Reshaping a minibinder against a BON domain protein

The target, a BON domain protein from Gemmataceae: MSLPELVTQRVADRTSRRVQNLEVEIATGGDRVVLRGRASSYHVKQLAQQGAREALPHARLENAIVVE

The starting binder, 94 residues long: SLEKLAKKTVKKLKKALKKGDADKVIKLYTEFMDKIIEAVKQGESPEEYQPAMDLVNNELLKIIMKMPPEQAERIKAVATQKIKQFDKVAKELQ

Modelled complex:
């Protein structure tokens, strides 16, 4: 299981799979992560951020999920 | 400006973390979020505040990861409550 797949699984679990078209991009070396997708609320966006932070506690996180 | 307020809040949050002062973290976060919630209630676009909220929320997550578990849970509960309040106000003004 790749690192992006692991982060994706954690985010999906935390959000109860409520982020549509979730994409996780991790820079070479694992020091930066970008989350993309669509969420219906900022609470779902917050949960995604929590999941990613828990999976990669030291990476720089960019949360680019759009709240619609 | 709201971006200036967010950067100032982040600076204060870092100082509160250094002191291990969870009550101060909660107060700073609540004051910041309440200002955003009030602005949205007055008709400001919720999308305009997303970058500022991202700055402050990203710092808060770092604090939650560094605080003792009981204090971290207190801070997380407050953040969740405020974000849900923001969602309610943003949805009511669509």
């Amino acid at each position: 299981m790749s690192l992006p797949e692991l982060v994706t699984q954690r985010v999906a679990d935390r959000t109860s799979r409520r982020v549509q078209n979730l994409e996780v991009e991790i820079a070479t070396g694992g020091d930066r992560v970008v989350l993309r997708g669509r969420a219906s609320s900022y609470h779902v966006k917050q949960l995604a951020q929590q999941g990613a932070r828990e999976a990669l506690p030291h990476a720089r996180l960019e949360n680019a999920i759009v709240v619609e | 400006s709201l971006e200036k307020l967010a950067k100032k809040t982040v600076k204060k949050l870092k100082k509160a973390l250094k002191k291990g002062d969870a009550d101060k973290v909660i107060k700073l976060y609540t004051e910041f979020m309440d200002k955003i919630i009030e602005a949205v209630k007055q008709g400001e676009s919720p999308e305009e505040y997303q970058p500022a909220m991202d700055l402050v929320n990203n710092e808060l997550l770092k604090i939650i990861m560094k605080m003792p578990p009981e204090q971290a849970e207190r801070i997380k509960a407050v953040a969740t409550q405020k974000i849900k309040q923001f969602d309610k106000v943003a949805k009511e003004l669509q």

The site centers on a target helix carrying Tyr42, His43, Lys45, Gln46, Gln49 and Arg53, which the binder meets with its third and fourth helices. Structures and outcomes alike are computed rather than measured, with each effect inferred from a prediction of the complex. Each design is compared with its parent, the best sequence so far.

What is the verdict on p.Gln50Asn? Predicted binding is weaker. The binder's Gln50, in helix 3, rests against target Tyr42. Asparagine keeps the amide but is one carbon shorter and only grazes the ring, so lost reach probably explains the drop.

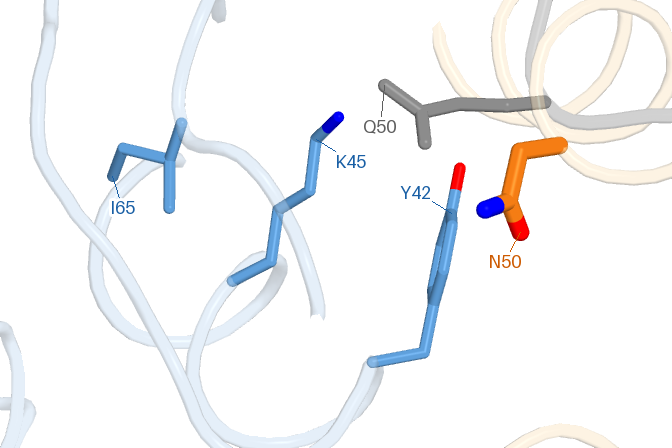
Binder p.Gln50Asn near target Tyr42 and Lys45, with the old side chain gray, the new one orange and target residues blue. Only one of the repeated predictions is pictured each time, with dashes for its possible hydrogen bonds; only those that persist from model to model count as bonds in the text.

What does p.Gln50His do to binding? It is predicted to enhance it. Histidine keeps the contact with target Tyr42 and adds one with Val67, its flat ring plausibly covering more of this aromatic and aliphatic patch. This design becomes the parent.

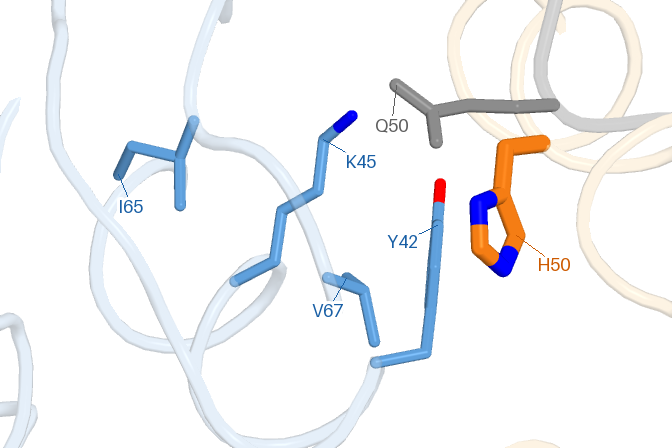
Binder p.Gln50His with target Tyr42, Lys45 and Val67.

Were the binder to carry p.Asp54Tyr/p.Asn57Gly/p.Met65His, how would it fare? Likely far worse, with no reliable pose. In the parent's helix 3, Asp54 hydrogen-bonds to target Tyr42 and forms a salt bridge with Lys45, Asn57 touches target Gln46, and Met65 lies against target Arg53 and Pro57. Losing the salt bridge could matter, as could putting flexible glycine in a helix.

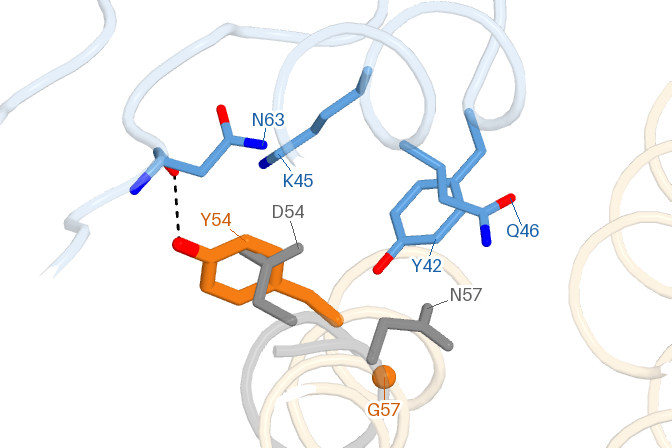
Binder p.Asp54Tyr/p.Asn57Gly with target Tyr42, Lys45 and Gln46.

Does p.Leu61Ala/p.Lys62Ala/p.Asp87Glu improve, impair or maintain binding? It likely impairs it severely. Binder Leu61 spans target Gln49, Gln50 and Arg53, whereas alanine reaches only Arg53. Removing the binder's Lys62 relieves a like-charge pairing with that arginine, and its Glu87 keeps the aspartate's contacts. Lost packing is a plausible cause, though not an isolated one.

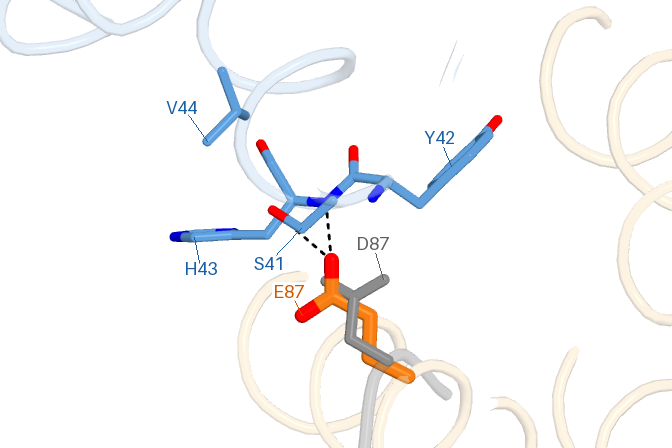
Binder p.Asp87Glu with target Ser41, Tyr42 and His43.

What is the call on p.Leu61Asp/p.Ile83Leu/p.Asp87Glu? Much weaker predicted binding, without a trustworthy pose. Binder position 61 trades a hydrophobic packing group for a short, charged one. In helix 4, leucine reshapes the side chain that sat against target Tyr42, His43 and Gln46, and glutamate lengthens the acid that bonded to the target's backbone. Any of these could contribute.

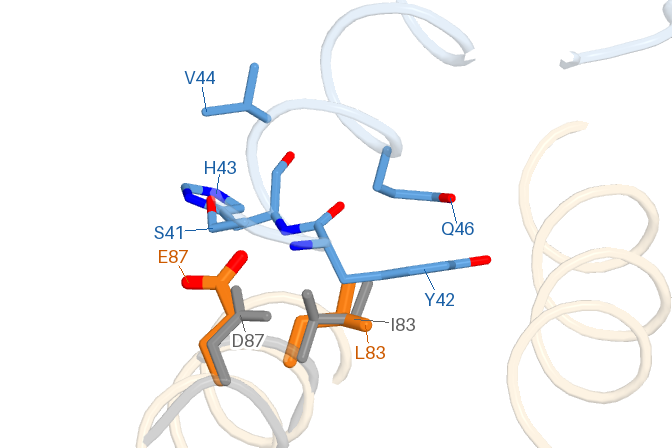
Binder p.Ile83Leu/p.Asp87Glu, superposed on the parent's pose, with target Tyr42, His43 and Gln46.

How does p.His50Leu/p.Lys62Trp/p.Ile83Ser affect binding? It impairs it greatly in the prediction. Binder Leu50 still touches target Tyr42 and Val67, while the new tryptophan only brushes target Pro57. Binder Ser83 hydrogen-bonds to target His43 and Gln46 but gives up the isoleucine's packing on Tyr42, possibly a poor exchange.

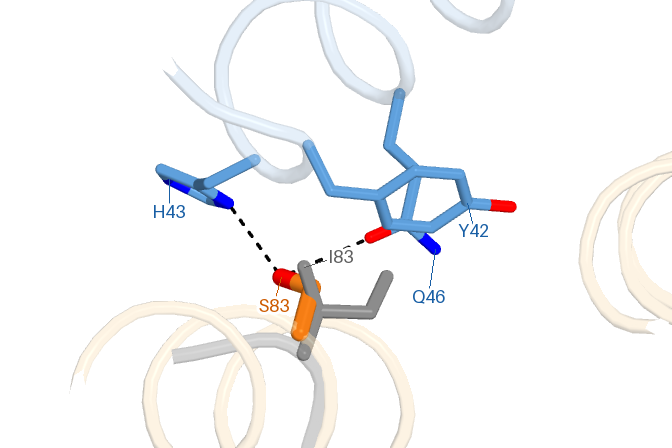
Binder p.Ile83Ser with target Tyr42, His43 and Gln46.

How would a binder with p.Asp87Val compare with the parent? Likely far worse, and no dependable pose emerges. Binder Asp87 sits against target Ser41 and Tyr42 and hydrogen-bonds to the backbone of Tyr42 and His43. A carboxylate suits the exposed backbone NH groups at the start of a helix, and valine's side chain cannot bond to them. This lone replacement suggests that those bonds anchor the complex.

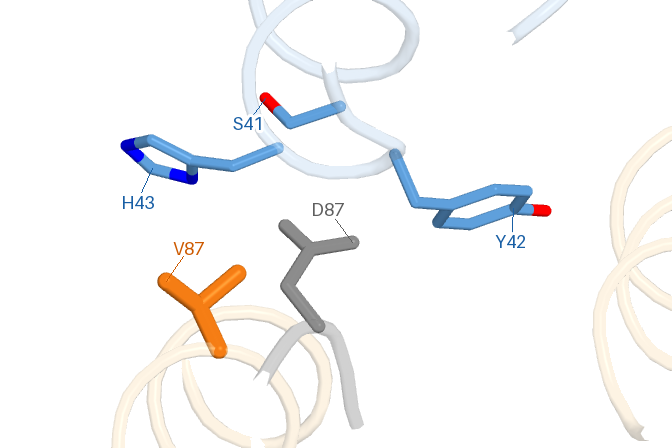
Binder p.Asp87Val with target Ser41, Tyr42 and His43.

Does p.His50Asp/p.Met65Trp/p.Thr80Ile help, hurt or change nothing? It likely hurts badly, leaving the pose uncertain. A short acid replaces the binder's ring against target Tyr42 and Val67, and a bulky indole replaces its methionine against Arg53 and Pro57. Binder Thr80 had only skimmed target His43, so the first two are likelier suspects.

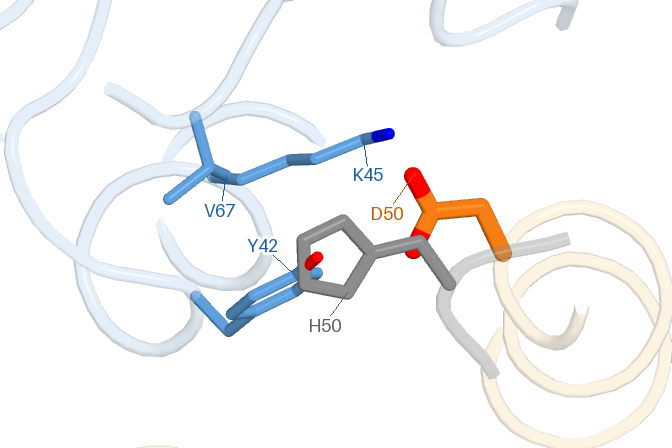
Binder p.His50Asp with target Tyr42, Lys45 and Val67.

What is the verdict on p.Met65Asp/p.Thr80Trp/p.Lys84Leu? Predicted binding is much weaker. Binder Asp65 forms a salt bridge with target Arg53, Trp80 spreads over target His43, Gln46 and Leu47, and Leu84 keeps the lysine's contact with His43. These gains do not explain the result, though the methionine's packing on target Arg53 and Pro57 is gone.

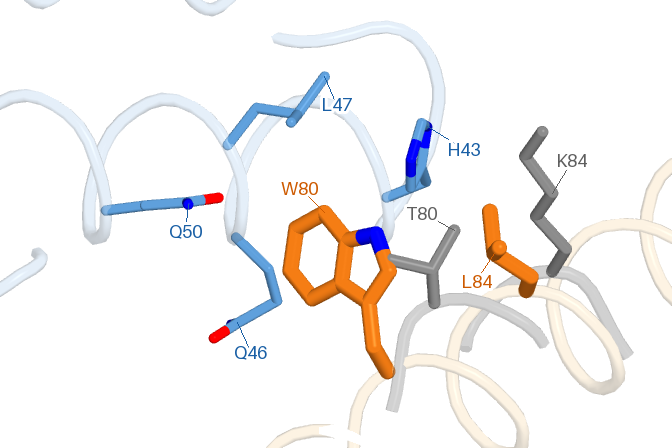
Binder p.Thr80Trp/p.Lys84Leu with target His43, Gln46 and Leu47.

What does p.Met53Gln/p.Leu61Val/p.Lys84Met do to binding? It is expected to impair it sharply, and the binder finds no convincing pose. Binder Met53, which lay against target Tyr42, turns polar, and Lys84, beside target His43, loses its charge. Valine at binder position 61 is shorter than leucine and less suited to a helix, so it may cover target Gln49, Gln50 and Arg53 poorly.

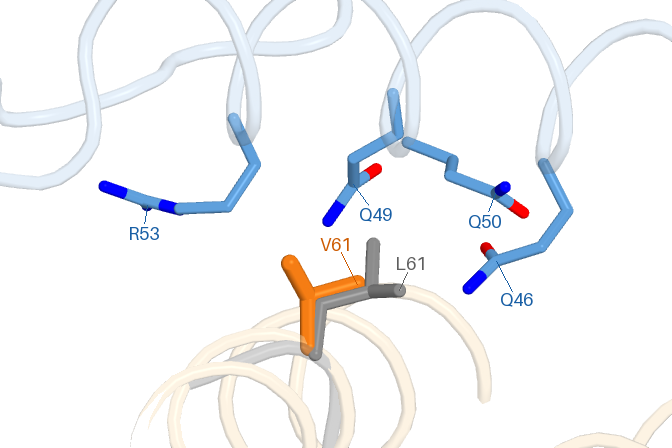
Binder p.Leu61Val, superposed on the parent's pose, with target Gln49, Gln50 and Arg53.

Were the binder to carry p.Ile83Glu/p.Phe86Glu/p.Lys91Phe, how would it fare? Likely far worse, with its placement unresolved. Binder Ile83 and Phe86 both press against target Tyr42, whereas Lys91 hardly reaches target Ser40. Two carboxylates in place of that hydrophobic cover would probably be costly to bury.

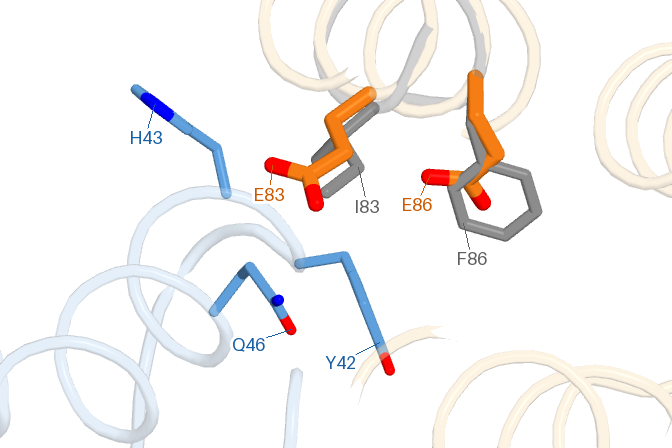
Binder p.Ile83Glu/p.Phe86Glu, superposed on the parent's pose, with target Tyr42, His43 and Gln46.

Does p.Asp54Glu/p.Asn57Asp/p.Leu61Phe improve, impair or maintain binding? It likely impairs it heavily, and the pose is unreliable. The binder's acid facing target Tyr42 and Lys45 grows longer, a second acid appears by Gln46, and a rigid ring replaces the leucine against Gln49, Gln50 and Arg53. Individually modest changes may together spoil a close fit.

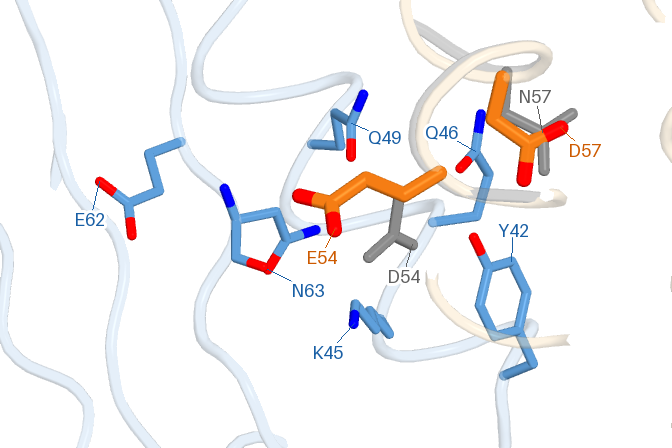
Binder p.Asp54Glu/p.Asn57Asp, superposed on the parent's pose, with target Tyr42, Lys45 and Gln46.

What is the call on p.Glu3Lys/p.Val25Thr/p.Asn58Gln? Stronger predicted binding. Binder positions 3 and 25, in the first two helices, make no lasting target contact. Binder Asn58 hydrogen-bonded to target Gln49 and Arg53, while the longer glutamine leans on Gln49 and bonds to the backbone of target Leu61. Binder Asn57 also gains a bond to target Tyr42. Reaching the target's strand may help, though the distant replacements could contribute too. All three pass into the new parent.

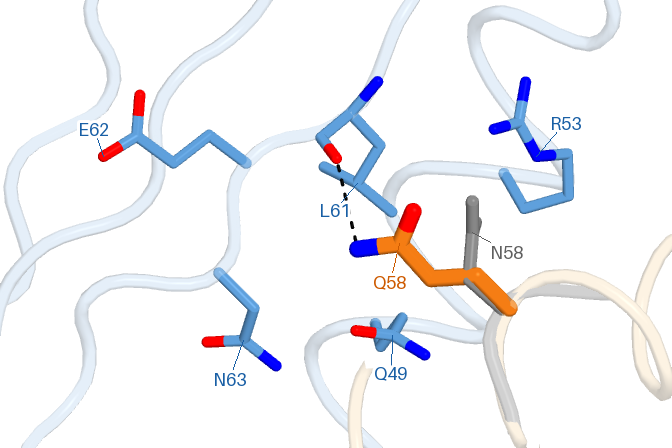
Binder p.Asn58Gln with target Gln49, Arg53 and Leu61.

How does p.Gln58Asn/p.Lys76Trp/p.Ile83Thr affect binding? It is predicted to impair it greatly. Binder Asn58 returns to its earlier partners and loses the bond to the strand. In helix 4, Trp76 reaches target Gln46 and Leu47, which the lysine did not, and Thr83 keeps the isoleucine's neighbors while adding a bond to Gln46. The contacts alone do not account for so large a drop.

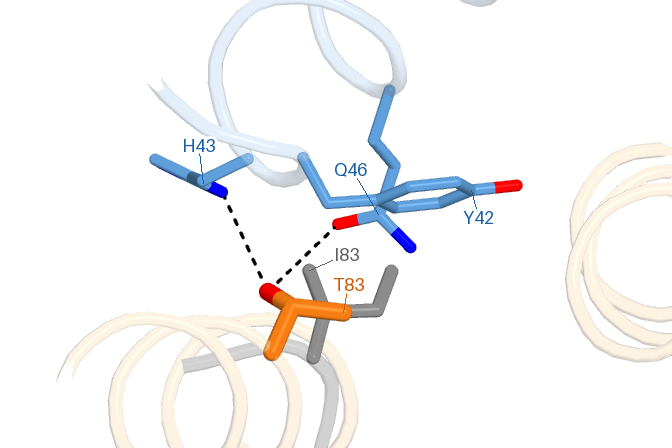
Binder p.Ile83Thr with target Tyr42, His43 and Gln46.

How would a binder with p.Asp54Glu/p.Gln58Met/p.Leu61Phe compare with the parent? Likely far worse, with no credible pose. Methionine lacks the amide that binder Gln58 offers the target's strand. The other two replacements, facing target Lys45 and Gln49 respectively, have already appeared together in a poor design, which casts suspicion on the pair without separating them.

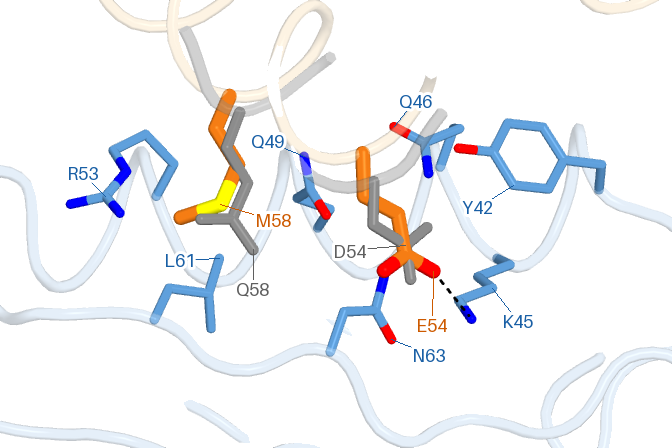
Binder p.Asp54Glu/p.Gln58Met with target Tyr42, Lys45, Gln49 and Leu61.

Does p.Glu48Val help, hurt or change nothing? It likely hurts. Neither side chain at this helix 3 position holds a target contact, yet binder Asn57 loses its bond to target Tyr42 and Gln58 its packing on target Gln49. Any effect appears to be indirect.

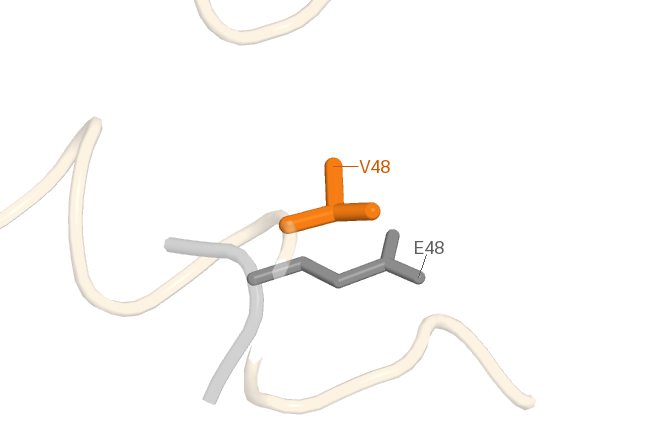
Binder p.Glu48Val, with no target residue near enough to draw.

What is the verdict on p.Glu47Lys/p.Glu48Val/p.Lys76Leu? Predicted binding is stronger. Binder positions 47 and 48 stay clear of the target, but Leu76 settles against target Gln50, where lysine had no stable contact. Binder Gln58 adds a bond to the backbone of target Asn63, Ile64 meets target Arg53, and the two chains' Leu61 residues touch, while binder Asn57 loses contacts. Since p.Glu48Val alone was unfavorable, the gain presumably needs one or both of its companions. This design is the new parent.

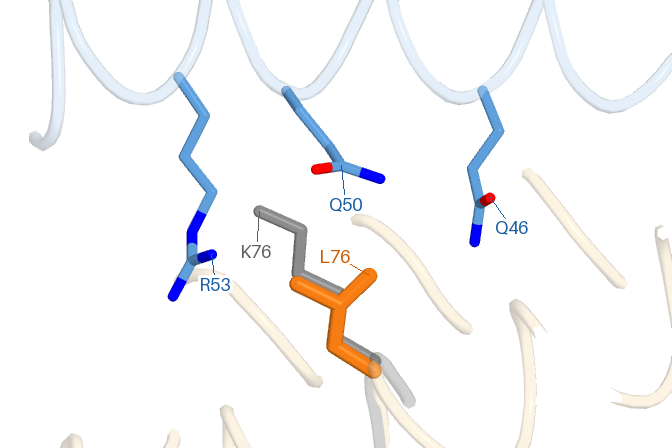
Binder p.Lys76Leu with target Gln46, Gln50 and Arg53, the parent superposed on the variant's pose.

What does p.Asp54Tyr/p.Asn57His/p.Glu73Ile do to binding? It impairs it severely in the prediction. The binder loses Asp54's bonds to target Tyr42 and Lys45, and Glu73's salt bridge with target Arg53. It adopts a different pose, with its Tyr54 and His57 at the target's N-terminus and its Ile73 against target Asp31 and His58. Removing both acids may leave too little to hold the original orientation.

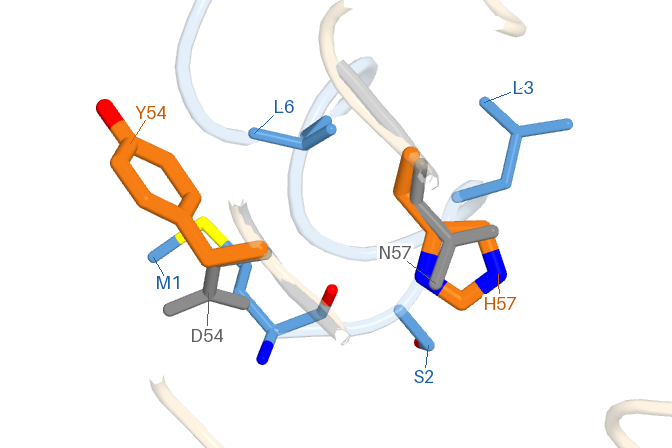
Binder p.Asp54Tyr/p.Asn57His with target Met1, Ser2 and Leu6, the parent superposed on the variant's pose.

The best design carries p.Glu3Lys/p.Val25Thr/p.Glu47Lys/p.Glu48Val/p.Gln50His/p.Asn58Gln/p.Lys76Leu. It is predicted to bind far better than the starting binder, with a confidently modelled interface.

Its sequence: SLKKLAKKTVKKLKKALKKGDADKTIKLYTEFMDKIIEAVKQGESPKVYHPAMDLVNQELLKIIMKMPPEQAERILAVATQKIKQFDKVAKELQ

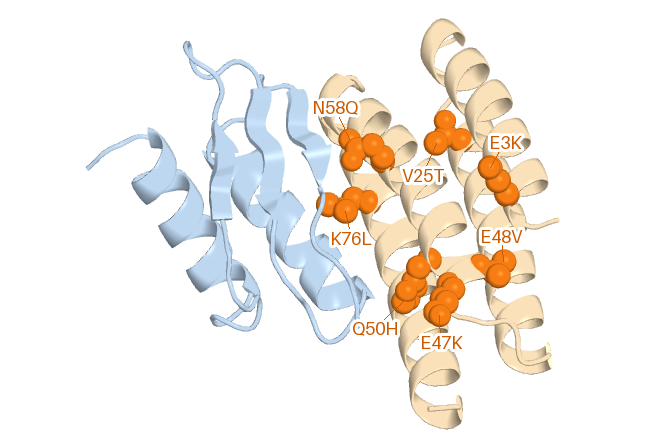
The final complex, with the target pale blue, the binder pale orange and side chains that differ from the start as orange spheres.

The predictions favor a binder that surrounds target Tyr42, using a histidine ring at position 50 and hydrophobic side chains at Met53, Ile83 and Phe86. They also favor well-placed polar groups: binder Asp87 at the backbone of target Tyr42 and His43, Asp54 at target Lys45, Glu73 at target Arg53, and Gln58 reaching the target's strand. Flexible aliphatic side chains at binder Leu61, Ile64, Met65 and Leu76 cover the stretch around target Gln49, Gln50 and Arg53.

The clearest things to avoid are a shorter amide at binder position 50 and a nonpolar side chain such as valine at 87. Every design altering binder Asp54, Leu61, Met65 or Ile83 also has much weaker predicted binding, although always alongside other replacements. Extra contacts from tryptophans or new hydrogen bonds do not rescue those designs, so the predictions favor keeping this core and exploring its edges.